# Minibinder variants against a bacterial PadR-family protein

The target is a bacterial transcription regulator PadR N-terminal domain-containing protein.

Target sequence: MNGITEMLKGVLEGMILEIINQHETYGYEITNNLQKYGFEDIVEGTVYTVLLRLEKKNLVVVTKKKSSVGPMRKFYSLNEAGKQELELFWQRWAFISGQIDKLKESKNDER

Starting binder: GKVSKKEIEKVVKKVVDEIAEGESALEKIFRLLLQVLQGVYEEEDEDEDDVSPEDVLEAMLEDLGEEFSDPEIVKAARAAMKKAEKKVRKILAQ

The two are predicted to dock like this:
């Protein structure tokens, strides 16, 4: 159950960057998206912690907007640095996942 | 300033009027405190996050409504968060 969440350390920030890159969004919606993708153990507190970290790193643009029926909310989008960081994340992910797949197959064409 | 029991009740009343019938402002703040503490203890990191639980709580409160951005309410919520952190640490030390 929590084994998946433990494996997400170091990956969650990139996942949230990807969600923000797809469309301008806010913390509750990000949390809901992650849970819909099967990461049900991720709670709002964790997502907001990452969002504040992204703000501190200056990877996002924050705009306060009025939602259709609710209060003013902080909406997030990526600035140029954020888009570059997301590209690096996917490069790192491709490398890590590719090497793990090689280990799982145990068969290398190397001898 | 200082936060009295009267101030807490005032916040509760405003939240009931604006956000959710059947839930008090205090209960909603408490639920947010629990979520923040869960995230902190699930990470089990001591210093890799430069973000305090109080900062996370404040950010979540700002998204609930303009009333929760009031400096006195934020100050009270941050103080309540510190008390909750201390109580949790005391329980875990047993």
């Amino acid at each position: 159950m929590n084994g998946i969440t433990e494996m997400l350390k170091g990956v969650l920030e990139g996942m949230i960057l990807e969600i923000i890159n797809q469309h301008e969004t806010y913390g509750y919606e990000i949390t809901n998206n992650l849970q819909k993708y099967g990461f049900e153990d991720i709670v709002e507190g964790t997502v907001y912690t990452v969002l504040l970290r992204l703000e501190k790193k200056n990877l996002v643009v924050v705009t306060k907007k009025k939602s259709s029926v609710g209060p003013m909310r902080k909406f997030y989008s990526l600035n140029e640095a954020g888009k570059q960081e997301l590209e690096l994340f996917w490069q790192r992910w491709a490398f890590i996942s590719g090497q793990i797949d090689k280990l799982k197959e145990s068969k290398n064409d190397e001898r | 300033g200082k936060v009295s029991k009267k101030e807490i009740e005032k916040v509760v009343k405003k939240v009931v009027d604006e956000i959710a019938e059947g839930e008090s402002a205090l209960e909603k703040i408490f639920r947010l405190l629990l979520q923040v503490l869960q995230g902190v203890y699930e990470e089990e990191d001591e210093d890799e996050d430069d973000v305090s639980p109080e900062d996370v709580l404040e950010a979540m409160l700002e998204d609930l409504g303009e009333e929760f951005s009031d400096p006195e309410i934020v100050k009270a919520a941050r103080a309540a968060m510190k008390k909750a952190e201390k109580k949790v640490r005391k329980i875990l030390a047993q």

All structures and binding outcomes described here are computational predictions, and none has been measured.

1. The first design carries M60R, and predicted binding is much weaker than for the starting binder. Binder M60, in helix 3, lies against target E44, G45 and Y48, whereas the arginine variant cannot be placed on the target with confidence. Despite the nearby glutamate, this site probably needs nonpolar packing and cannot bury a charged group. The starting binder remains the working design.

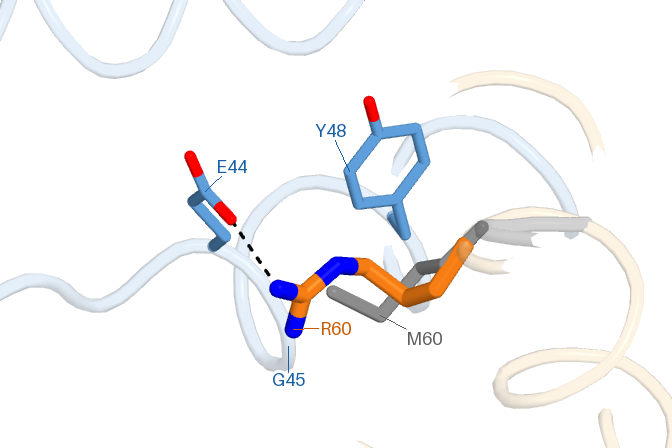
M60R, with the old side chain in gray, the new one in orange, and target E44, G45 and Y48 in blue. Only one of the repeated predictions is pictured each time, with dashes for its possible hydrogen bonds; the text follows the consensus of the predictions, so the two can differ.

2. With V51R and D63N together, the modelled interface deteriorates sharply. In the working design, binder loop residue V51 rests on target T49 and L52, while D63 in helix 3 hydrogen-bonds to target Y48 and the backbone of K74. The double mutant has no reliable binding mode, so the damage cannot be assigned to either mutation.

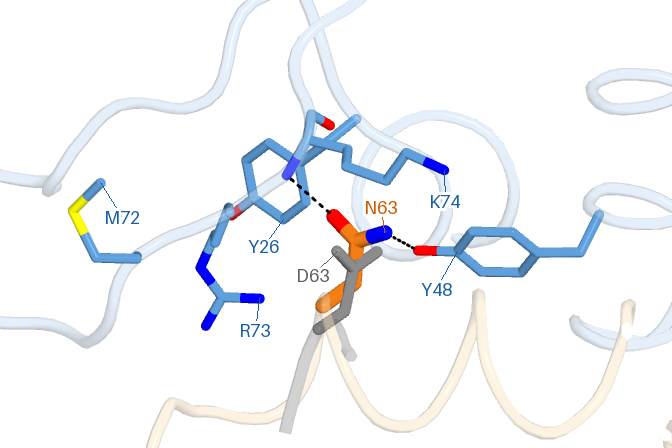
The D63N mutation among target Y26, Y48, M72, R73 and K74.

3. E44Q, in the binder loop after helix 2, is expected to help. The original glutamate sits near target E6, and the glutamine makes no persistent contact, so relief of charge repulsion is a plausible cause. Elsewhere, binder E43 settles against target T49 and V50, and binder E62 gains a salt bridge to target K64. This becomes the working design.

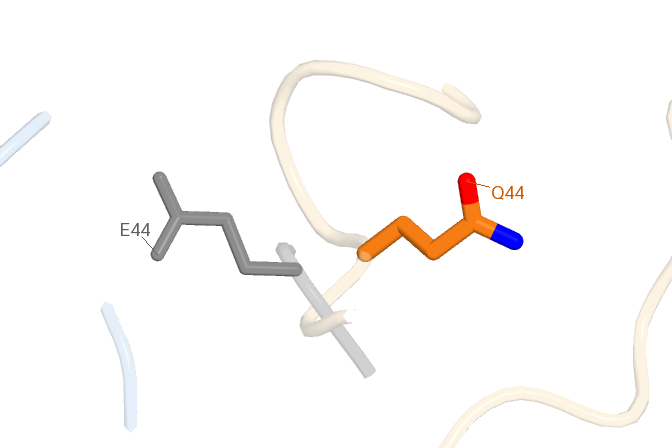
E44Q, with the old binder superposed on the new pose and no target residue near enough to draw.

4. The predicted effect of D63P is strongly negative. The binder's aspartate packs against and hydrogen-bonds to target Y48, with a backbone hydrogen bond to target R73 as well. Proline only grazes these residues and target P71 and M72. It lacks both a carboxylate and a backbone NH, and it may also distort helix 3.

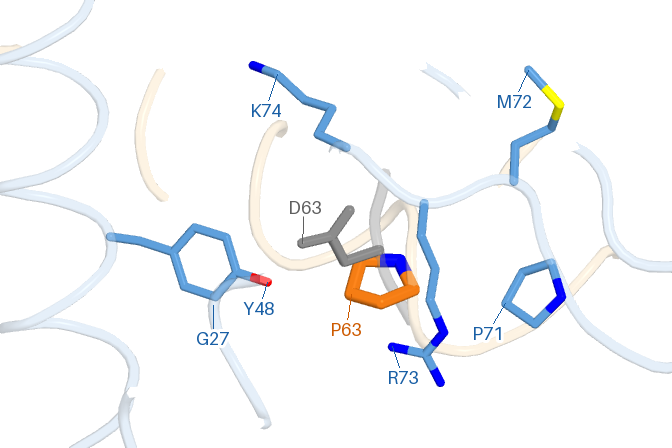
D63P beside target G27, Y48 and the stretch from P71 to K74.

5. Q35N and V40T come together in helix 2, and the modelled interface improves. Both original residues only skim the target. Now binder N35 packs against target V43 and hydrogen-bonds to E44 and the G45 backbone, while binder T40 hydrogen-bonds to target T49. Binder D63 and L64 also meet target Y28. Short polar side chains seem to suit this surface, though this design cannot apportion the credit. Both mutations are carried forward.

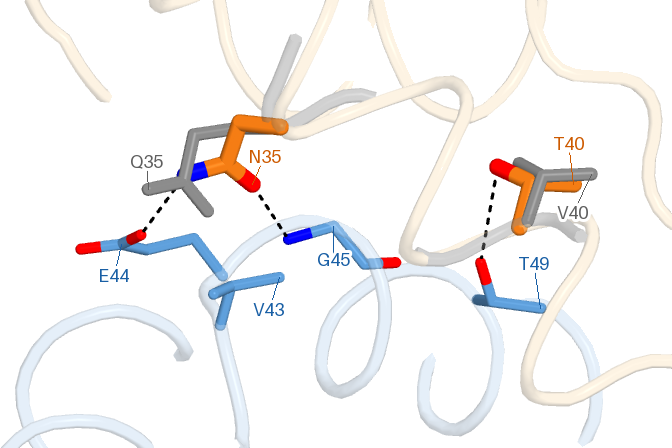
Q35N and V40T facing target V43, E44, G45 and T49.

6. Pairing T40V with E42L makes predicted binding weaker. Valine has no hydroxyl to bond with target T49. Further along helix 2, binder E42 lies against target T5, whereas leucine only brushes target K9. Either loss could matter, and the working design keeps both polar residues.

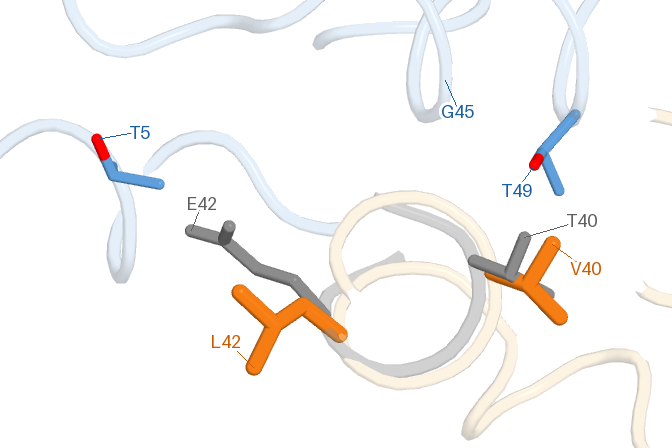
T40V and E42L with target T5, G45 and T49.

7. The reversion N35Q, on its own, is expected to hurt considerably. Glutamine gives up the hydrogen bonds to target E44 and G45 and scarcely reaches V43, and the bond from binder T40 to target T49 goes too. Both side chains end in an amide, so length is the likely issue: an extra methylene seems to put the amide out of register with its partners.

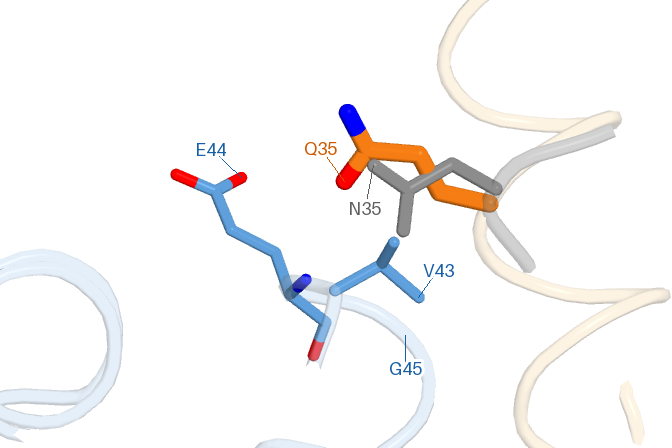
N35Q next to target V43, E44 and G45.

8. D63G gives much weaker predicted binding. Glycine keeps the backbone hydrogen bond to target R73 but loses the packing against target Y28 and Y48 and the bonds to Y48 and the K74 backbone. Binder L64 also leaves target Y28. Taken with the proline result, this suggests that the aspartate side chain anchors this end of helix 3, although both replacements are also poor helix formers.

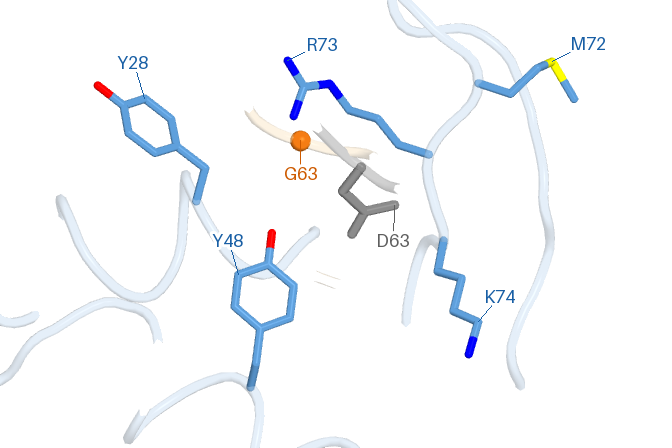
D63G with target Y28, Y48, M72, R73 and K74.

9. The next design combines A59S and L64M in helix 3, and the predicted effect is negative. Binder A59 touches target Y48 and L52, but serine retains only L52. Binder L64 rests on target Y28, while methionine makes just a glancing contact with target P71. A hydroxyl in a nonpolar patch or the lost packing on Y28 could be responsible. Neither mutation is kept.

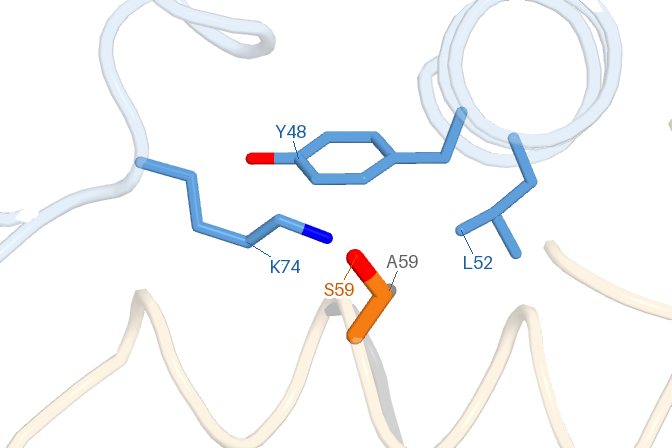
The A59S mutation near target Y48, L52 and K74.

10. With E43I, at the end of helix 2, predicted binding is stronger. The glutamate lies against target T49 and V50 and forms a salt bridge with R53. Isoleucine instead packs against target T46, T49 and R53, with a backbone hydrogen bond to R53, and binder G39 gains a backbone hydrogen bond to target T46. A close fit against the threonines and the arginine's aliphatic stem apparently outweighs the ion pair. E43I joins the working design.

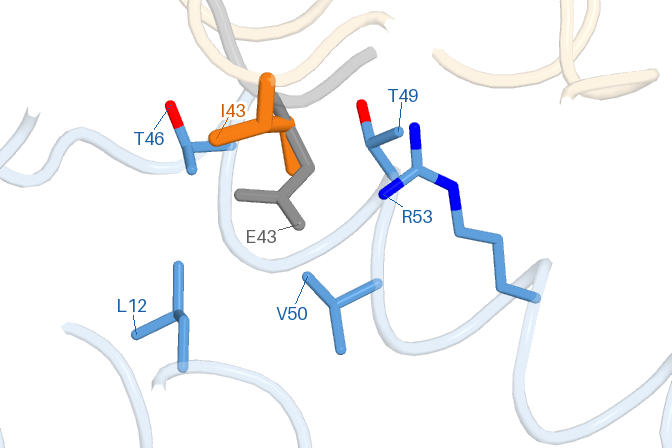
E43I among target L12, T46, T49, V50 and R53.

11. A59M together with G65W is expected to hurt. Methionine contacts the same target residues as alanine, Y48 and L52. In the loop after helix 3, tryptophan spreads over target V69, G70 and P71, where glycine hardly made contact. However, binder D63 loses its hydrogen bond to the target K74 backbone. The extra bulk may disturb that anchor, but which mutation is to blame is unresolved.

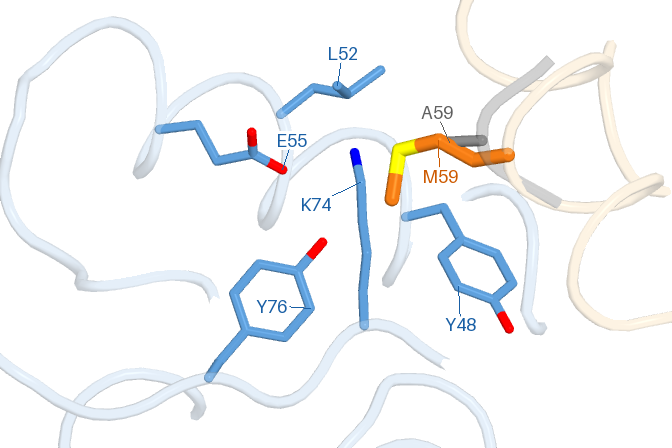
The A59M mutation with target Y48, L52, E55, K74 and Y76.

12. On introducing Q44S, the modelled interface deteriorates markedly. The local contacts do not explain this, since glutamine and serine both sit at the very fringe of the target, near its R53. Elsewhere, binder G39 and T40 lose their hydrogen bonds and binder E42 leaves target T5. Being uncharged is evidently not enough here, and this loop residue may influence how helix 2 is seated.

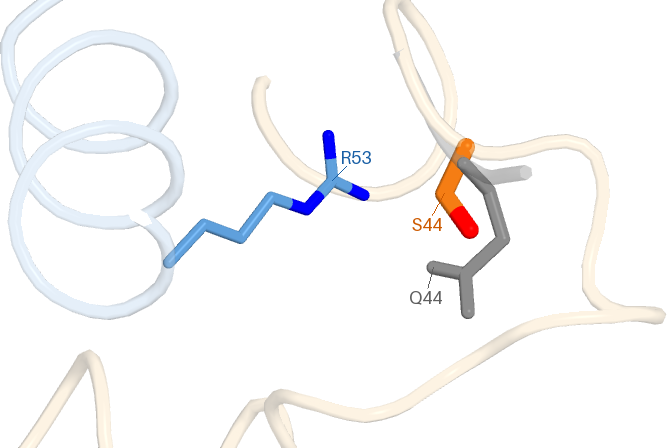
Q44S near target R53.

13. N35Q is tried again, now alongside I43, and the predicted effect is strongly negative. This time glutamine does pack against and hydrogen-bond to target E44, but it misses V43 and the G45 backbone. The bonds from binder G39 and T40 to target T46 and T49 also disappear. The shorter asparagine probably lets helix 2 lie closer, and it stays in the working design.

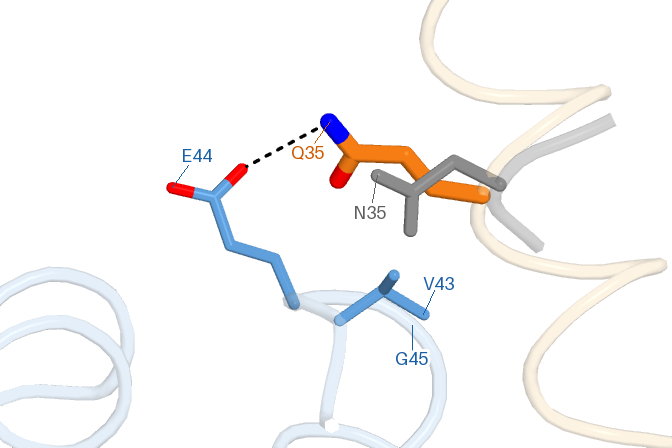
N35Q shown against target V43, E44 and G45.

14. Combining G39A and L64F leaves predicted binding much weaker. In helix 2, alanine presses against target G45 and T46 in place of glycine's backbone hydrogen bond to T46, and binder T40 loses its bond to target T49. Phenylalanine abandons leucine's contact with target Y28 and finds no lasting alternative. The new methyl may wedge the helices apart, but either mutation could account for the result.

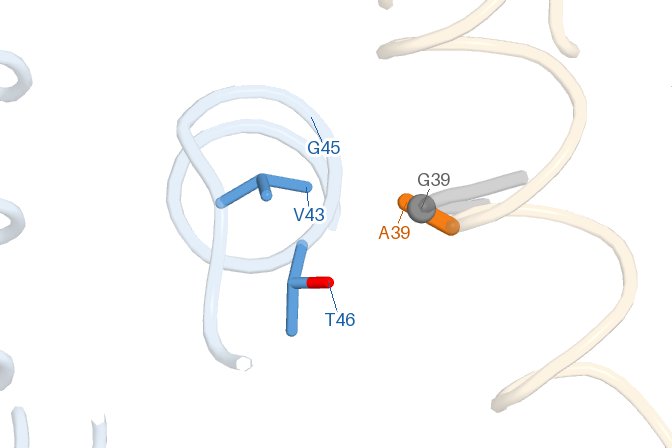
The G39A mutation opposite target V43, G45 and T46.

15. L64M alone is expected to hurt substantially. As in design 9, methionine leaves target Y28 and only grazes P71, and here the bond from binder T40 to target T49 is lost too. Neither methionine nor phenylalanine holds the tyrosine contact, which suggests that leucine's branched shape matters beyond its hydrophobicity.

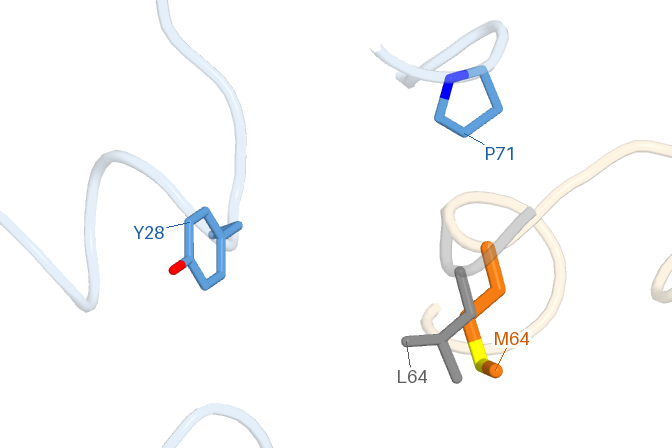
L64M with target Y28 and P71.

16. With G39L, the modelled interface deteriorates severely. Binder G39 comes close enough for a backbone hydrogen bond to target T46, while the leucine variant yields no trustworthy docked arrangement. Read alongside the alanine in design 14, this implies that there is little room for any side chain where the two helices meet.

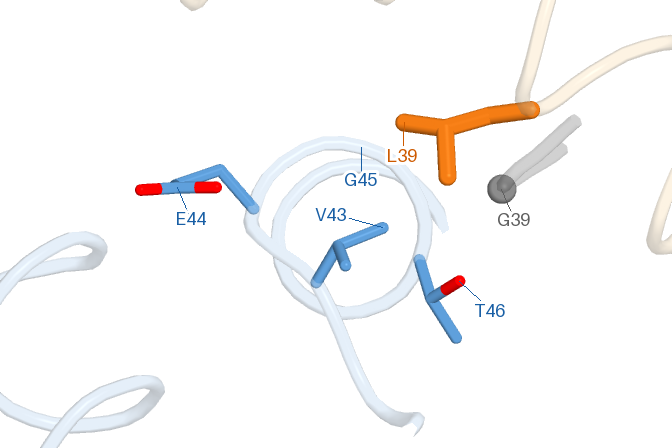
G39L beside target V43, E44, G45 and T46.

17. V51I, in the loop before helix 3, has a large negative predicted effect. Isoleucine touches the same target residues as valine, namely T49, L52 and R53, so its own contacts offer no explanation. Binder G39 and T40 do lose their hydrogen bonds to the target, hinting that the added bulk lifts helix 2 slightly. Valine is retained.

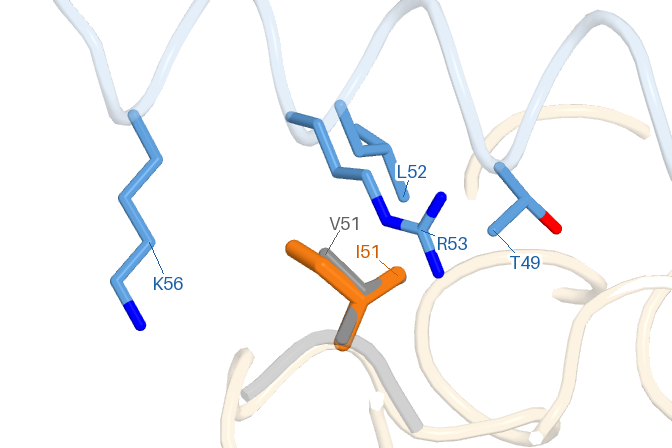
V51I against target T49, L52, R53 and K56.

18. T40V by itself leaves predicted binding essentially unchanged. The hydrogen bond to target T49 disappears, and valine only skims target G45 and T49, so that bond seems dispensable and its loss is unlikely to explain earlier setbacks. The result also points to Q35N as the main benefit in design 5 and E42L as the main cost in design 6, although the background now differs. The working design keeps T40.

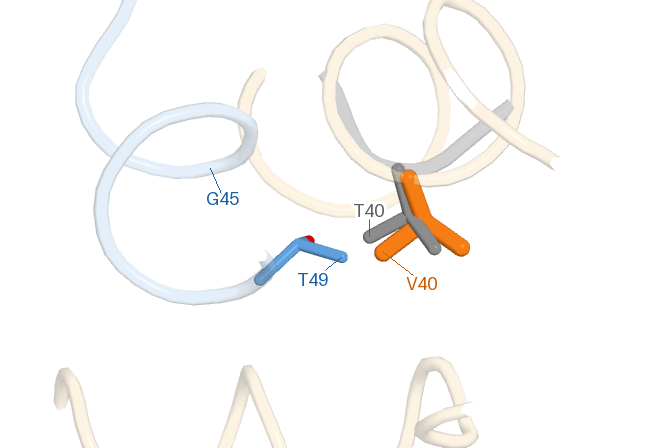
T40V near target G45 and T49.

The best design overall is design 10, which carries Q35N, V40T, E43I and E44Q. Its interface is modelled with confidence, and its predicted binding is much stronger than that of the starting binder.

Final binder: GKVSKKEIEKVVKKVVDEIAEGESALEKIFRLLLNVLQGTYEIQDEDEDDVSPEDVLEAMLEDLGEEFSDPEIVKAARAAMKKAEKKVRKILAQ

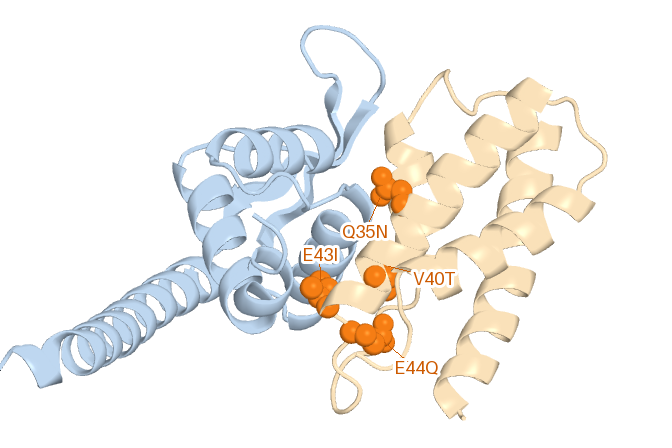
The final complex, with the target in pale blue, the binder in pale orange and the side chains that differ from the start as orange spheres.

The predictions favor a binder whose helix 2 lies close along the target from V43 to R53. On the binder, that means asparagine at 35 to bond with target E44 and G45, glycine at 39 to leave room for target T46, and isoleucine at 43 to pack against target T46, T49 and R53. Binder position 40 accepts threonine or valine, and 42 is probably better as glutamate than leucine. At binder position 44, glutamine fares better than either serine or glutamate, which sits near the like charge of target E6.

Across the binder's loop and helix 3, they favor closely fitted nonpolar residues: V51 and A59 against target L52, M60 against target Y48, and L64 against target Y28. Binder D63 appears to be the polar anchor, linking target Y48 and the K74 backbone. The changes to avoid are arginine at binder position 60, proline or glycine at 63, and longer or bulkier side chains at 35, 39, 51 and 64. Even substitutions as conservative as N35Q, V51I and L64M are expected to cost a great deal on this surface.